Scientist: The target is histone H1-like protein Hc1 from Cytophagales, possibly just one domain of it: MQICVLKNNEMKKFEELKTLVSSLEEDMDKFYNKQNGAAGTRLRKAMQDMKNLAQEIRTEVQETKNKEA

The starting binder is a nanobody: QVQLVESGGGLVQPRGSLRLSCAASGFTDGINRVSWYRQAPGKEREMVSTIFSASGVTNYSDSVKGRFTISRDNAKNTVYLHMNSLKPEDTAVYYCNAVDKYTSPWGQGTQVTVSS

The two are predicted to dock like this:
């Protein structure tokens, strides 16, 4: 297998997704274990960003498949 | 259509500070996140910082972490990059980039020069 020198752009969205997941750890505890309503609001907003990013990744994968066909 | 205009670049001494602005206009409600990138002569454009639209979560490259801060003012549709403790290696053209579902428009860039 040839080592592929890919630009960070192709992996950028995945790294961004990992950042969003990591940002949730404290608020998960505050909401579910400490009944912190503001943490719940922040969780929902982070999930909105994750939803949008997940859709971007789905689209990128589909477009990449189309170009290879 | 979204347009982005960067401003605030200039010449600064090492350890100095600057604040860059990225003003967005046009149809901005579809923007999922805004990022700052930079490109030095002869190098590839590299990510500096990102802020997500819904959560406000931020991310920074290792080279600027602790020195730069990204923020936004939703009333002005403007994202800022506060740069502190500047080094000669921060010299570059700085670009903002907005990402929505289908497009990733860029601004035209603002030059930051840190004298050695």
């Amino acid at each position: 297998m040839q080592i592929c020198v890919l630009k960070n752009n192709e992996m950028k969205k995945f790294e961004e997704l990992k950042t969003l997941v990591s940002s949730l750890e404290e608020d998960m505890d505050k909401f579910y274990n400490k009944q912190n309503g503001a943490a719940g609001t922040r969780l929902r907003k982070a999930m909105q960003d994750m939803k949008n990013l997940a859709q971007e990744i789905r689209t990128e994968v589909q477009e990449t498949k189309n170009k290879e066909a | 259509q979204v347009q982005l205009v960067e401003s605030g670049g200039g010449l600064v001494q090492p350890r100095g500070s600057l604040r860059l602005s990225c003003a967005a206009s046009g149809f901005t409600d579809g923007i999922n996140r805004v990022s700052w990138y930079r490109q030095a002569p002869g190098k590839e454009r590299e990510m500096v910082s990102t802020i997500f639209s819904a959560s406000g979560v931020t991310n920074y490259s290792d080279s600027v972490k602790g020195r730069f801060t990204i923020s936004r003012d939703n009333a002005k549709n403007t994202v800022y990059l506060h740069m502190n403790s500047l080094k000669p290696e921060d010299t570059a053209v700085y670009y903002c980039n907005a990402v929505d579902k289908y497009t990733s428009p860029w601004g035209q860039g603002t030059q930051v020069t840190v004298s050695s």

How does it sit?

Colleague: Mostly against the target's helices. Numbering sequentially along each chain, with no antibody scheme, the binder's CDR1 residues N32 and R33 meet target E56, and R33 also pairs with target E16. In CDR2, F52 lies against target E16, L20 and D49, while A54 and S55 hydrogen-bond to D49. All structures and outcomes here come from computation, not from affinity measurements.

Scientist: The first trial is F52→W in the binder, at that ring beside target E16, L20 and D49. What happens?

Colleague: Predicted binding is much stronger. W52 keeps target L20 and D49, leaves E16 and reaches L53, so the larger ring probably covers the leucine patch better. This becomes the parent sequence, on which subsequent substitutions are made.

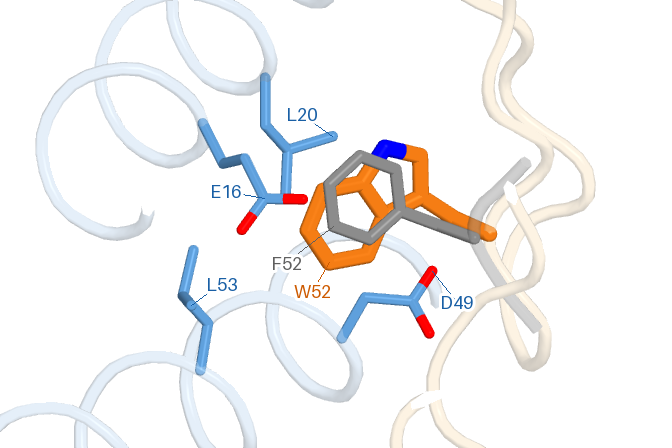
F52→W near target E16, L20, D49 and L53, with the old side chain gray, the new one orange and target residues blue. Only one of the repeated predictions is pictured each time, with dashes for its possible hydrogen bonds; the description keeps to bonds found in a majority of the models.

Scientist: What about W52→G + S53→Y? That tryptophan covers the leucines, and S53 only grazes target D49.

Colleague: A large predicted loss, with no reliable pose. Removing the ring is a plausible cause, though the tyrosine may contribute.

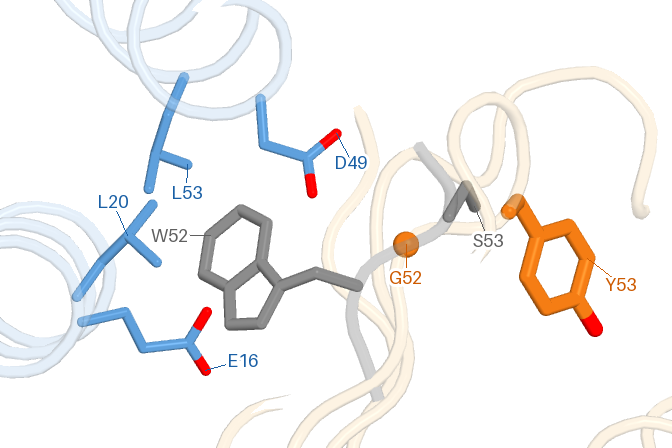
W52→G + S53→Y with target E16, L20, D49 and L53.

Scientist: R33 forms salt bridges with target E16 and E56, but sits near the positive K13. How does R33→S fare?

Colleague: The modelled interaction gets much weaker, and the binder has no dependable placement. Bridging two glutamates apparently outweighs any repulsion from the lysine.

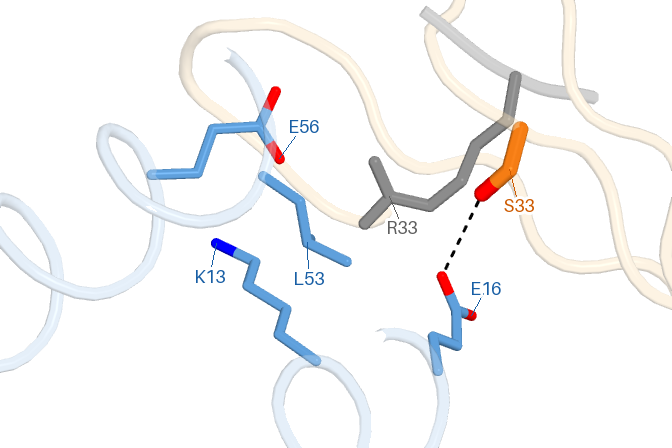
R33→S with target K13, E16, L53 and E56.

Scientist: And S55→E? The serine rests against target K45 and A46 and bonds to D49 through both backbone and side chain.

Colleague: It is predicted to diminish binding sharply, leaving no trustworthy pose. A longer, negative side chain would probably crowd the site and repel D49.

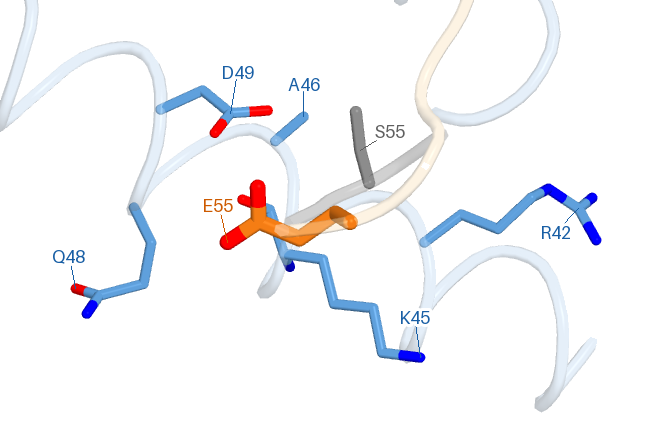
S55→E with target K45, A46 and D49.

Scientist: Now N32→R + N59→V. In the parent sequence, N32 bonds to target D49 and touches target N52; N59 touches target T19 and bonds to S23.

Colleague: Predicted binding is stronger, and both are carried forward. R32 stays against target N52 and forms a salt bridge with E56, while V59 only brushes its old partners. Target K12 trades a hydrogen bond with binder Y37 for contacts with N97 and W106. The added charge pair may help, but this trial cannot divide the credit.

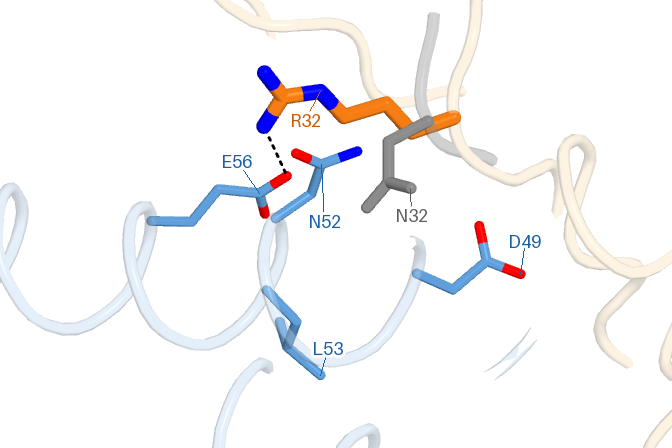
N32→R with target D49, N52, L53 and E56.

Scientist: Take R32→Q + R33→F. Both arginines pair with target E56, and R33 with E16 too.

Colleague: The pair is predicted to be strongly deleterious, and no convincing pose emerges. Neither replacement is charged, which likely leaves those glutamates poorly matched.

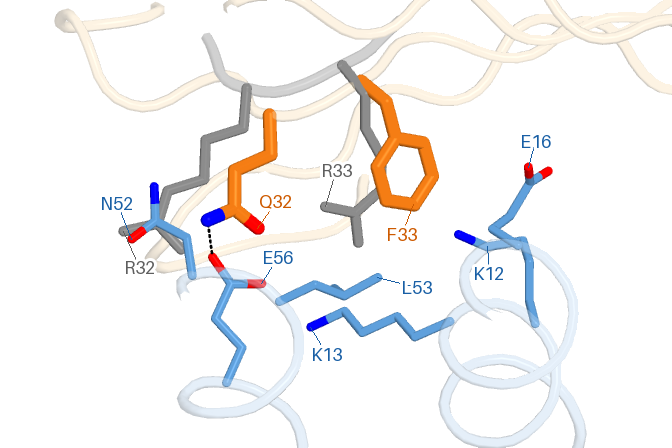
R32→Q + R33→F with target E16, N52 and E56.

Scientist: Suppose R32→N + W52→F restores the original residues where the binder meets target E56 and the leucines?

Colleague: Predicted binding is far weaker. The pose shifts, N32 hydrogen-bonds to target N52 and E56, and binder N97 and W106 lose target K12. F52 touches the same residues as the tryptophan, so a smaller ring and a missing charge could both matter.

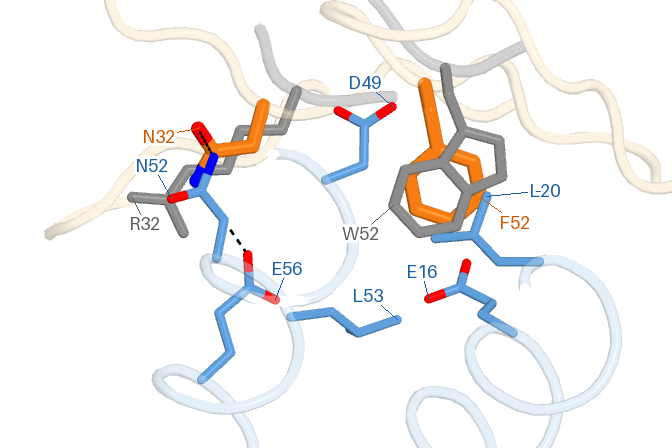
R32→N + W52→F with target L20, D49, N52, L53 and E56.

Scientist: What of A54→Y + Y102→R? The alanine's backbone bonds to target D49, and Y102, in CDR3, has no consistent target contact.

Colleague: They are predicted to boost binding, and both join the parent sequence. Y54 gives up the backbone bond and lies against target K45 and Q48, whose long side chains can support a ring. R102 also lacks a consistent partner. That suggests Y54 matters more, but neither is tested alone.

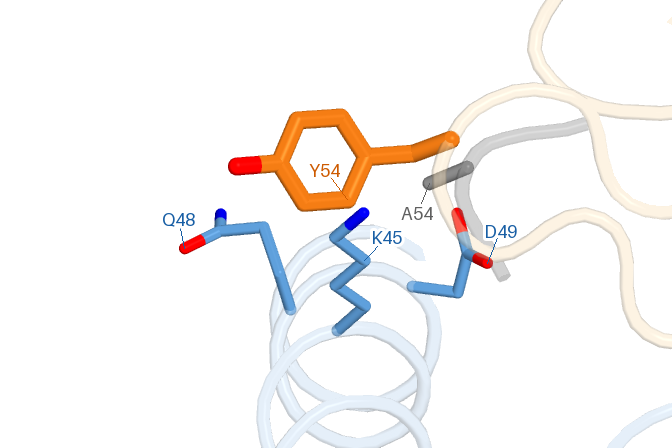
A54→Y with target K45, Q48 and D49.

Scientist: S104, also in CDR3, just skims target K12. What does S104→Y do?

Colleague: It brings a large predicted loss. The tyrosine merely grazes target K13, and framework residues Y37, E44 and R45 lose contacts with the target's loop at L6 and K7. The bulk may displace that loop indirectly.

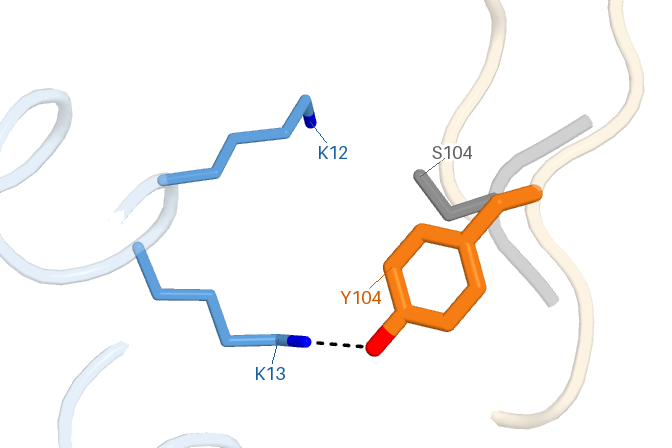
S104→Y with target K12 and K13.

Scientist: And R33→Y + S104→L, replacing the arginine between target E16 and E56 and the serine near target K12?

Colleague: Predicted binding is much weaker, with no settled pose. Either could be responsible, since both positions have already shown large predicted losses when changed singly.

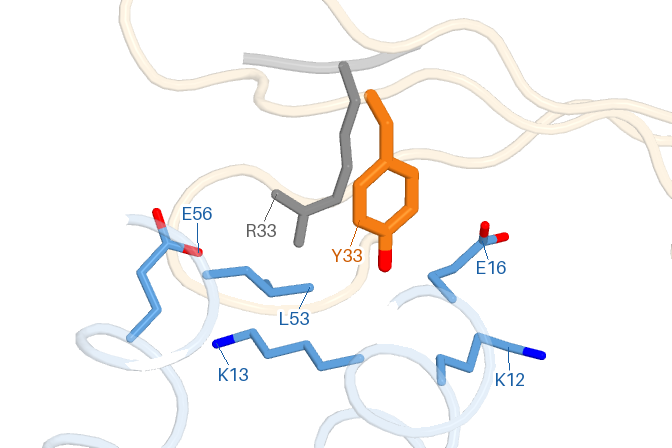
R33→Y with target K13, E16 and E56.

Scientist: Y54 leans on target K45 and Q48. How about Y54→W?

Colleague: The modelled interaction gets weaker. W54 keeps target Q48 but exchanges K45 for D49. Tyrosine's shape may simply fit along the lysine better.

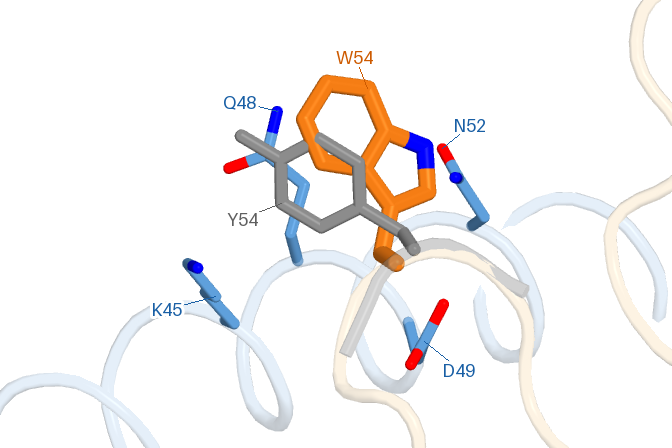
Y54→W with target K45, Q48 and D49.

Scientist: Consider R32→S + W52→A, at the salt bridge to target E56 and the ring on target L20, D49 and L53.

Colleague: A heavy predicted loss, and the binder cannot be placed with confidence. Presumably the short side chains reach neither the glutamate nor the leucines, though their separate effects are unresolved here.

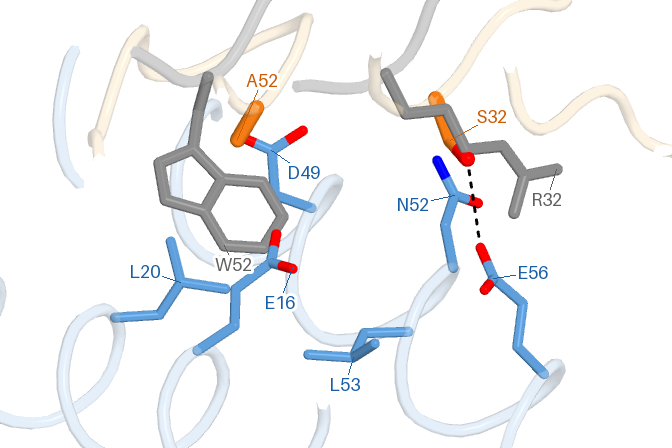
R32→S + W52→A with target L20, D49, L53 and E56.

Scientist: What if that same ring alone changes, with W52→P?

Colleague: That is predicted to be highly deleterious. P52 retains only target D49, and binder V57 also loses target L20. New contacts elsewhere, including binder Y37 with target E16, seem unable to make up for the uncovered leucines.

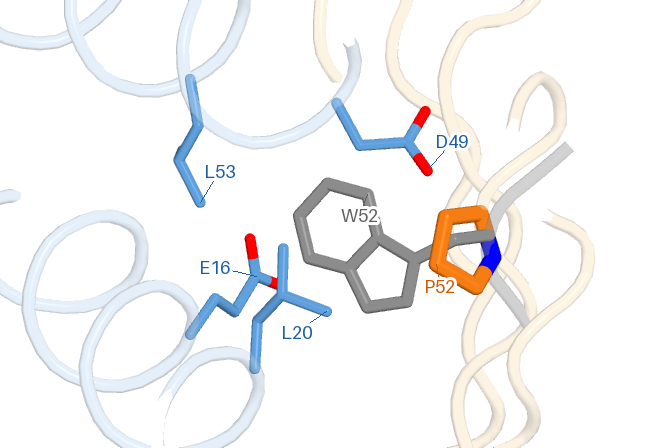
W52→P with target L20, D49 and L53.

Scientist: Does S55→K suit the serine's spot beside target K45, A46 and D49?

Colleague: Predicted binding becomes far weaker. The binder adopts another pose, with K55 pairing with target E26 and bonding to the backbone of S23. Since both charges fare badly here, the site probably needs something small that can hydrogen-bond.

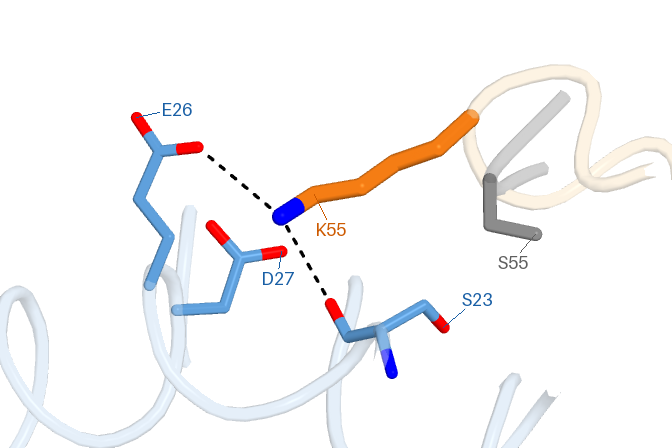
S55→K near target S23, E26 and D27, with the old binder laid onto the new pose.

Scientist: And R32→S by itself, where the arginine touches target N52 and pairs with E56?

Colleague: It is predicted to diminish binding. S32 scarcely reaches target E56, and binder R33 no longer lies against target E16. This isolates a contribution from R32, likely its reach and charge. The predicted loss is milder than with W52→A included, again pointing to the ring.

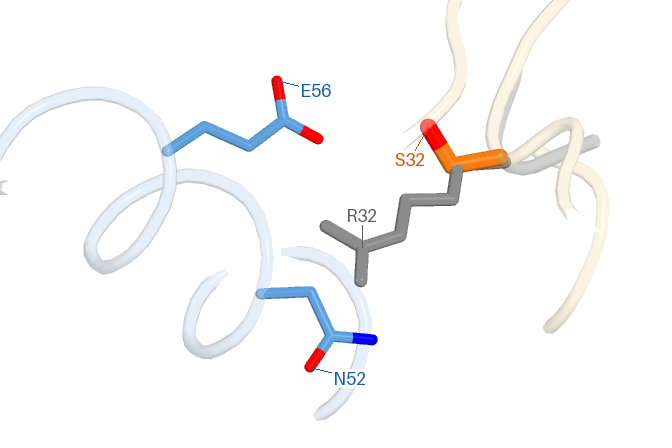
R32→S with target N52 and E56.

Scientist: Binder S35 makes only glancing contact with target E16. What comes of S35→Y?

Colleague: Predicted binding is weaker. Y35 touches and hydrogen-bonds to target K12 and E16, but the pose shifts and R33 loses its salt bridge to E16. The new contacts appear to displace a more valuable one.

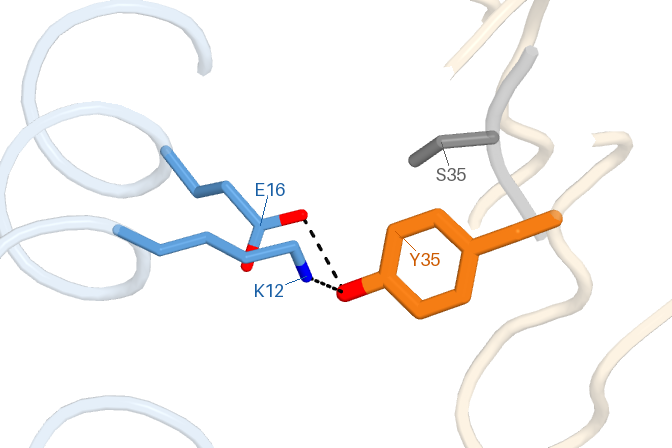
S35→Y with target K12 and E16.

Scientist: What about R32→Y + R33→Y, at the arginines serving target E56 and E16?

Colleague: The modelled interaction gets far weaker. In a different pose, Y32 meets target T19, while Y33 touches L20 and bonds to D49. Uncharged rings apparently cannot hold the original arrangement.

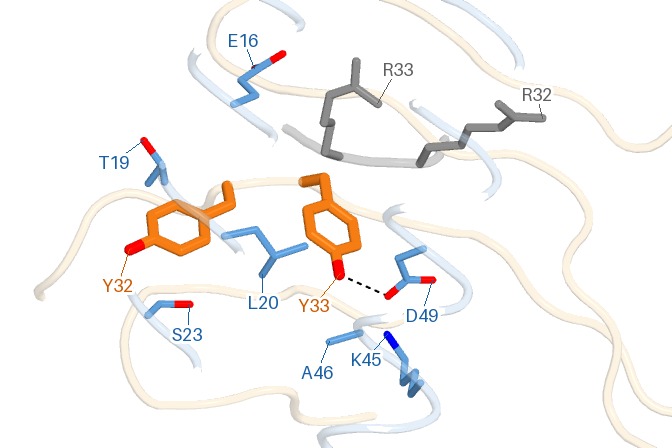
R32→Y + R33→Y with target E16, T19, L20 and D49.

Scientist: Which design comes out best overall?

Colleague: The one carrying N32→R + F52→W + A54→Y + N59→V + Y102→R. Its interface is confidently modelled, and its predicted binding is much stronger than at the start.

Its sequence is: QVQLVESGGGLVQPRGSLRLSCAASGFTDGIRRVSWYRQAPGKEREMVSTIWSYSGVTVYSDSVKGRFTISRDNAKNTVYLHMNSLKPEDTAVYYCNAVDKRTSPWGQGTQVTVSS

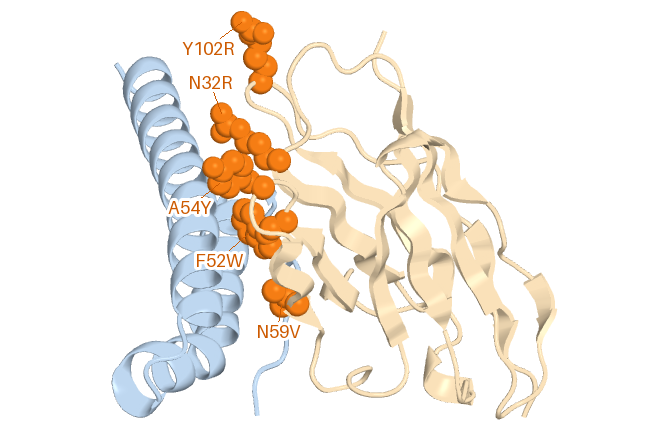
The whole final complex, with the target pale blue, the binder pale orange and side chains that differ from the start as orange spheres.

Scientist: So what does this target want from a binder?

Colleague: The predictions favor arginines at binder positions 32 and 33, facing target E56 and E16, and tryptophan at 52, covering target L20 and L53. They favor a small hydrogen-bonding serine at 55 beside target D49, and tyrosine over tryptophan at 54 along target K45 and Q48. The binder's framework, at Y37, E44 to M47 and W106, holds the target's loop from C4 to K7 and appears worth preserving. V59 and R102 have no separately established benefit. The predictions disfavor removing the arginines' charge, shrinking 52, putting long charged residues at 55, and replacing the serines at 35 or 104 with bulky rings.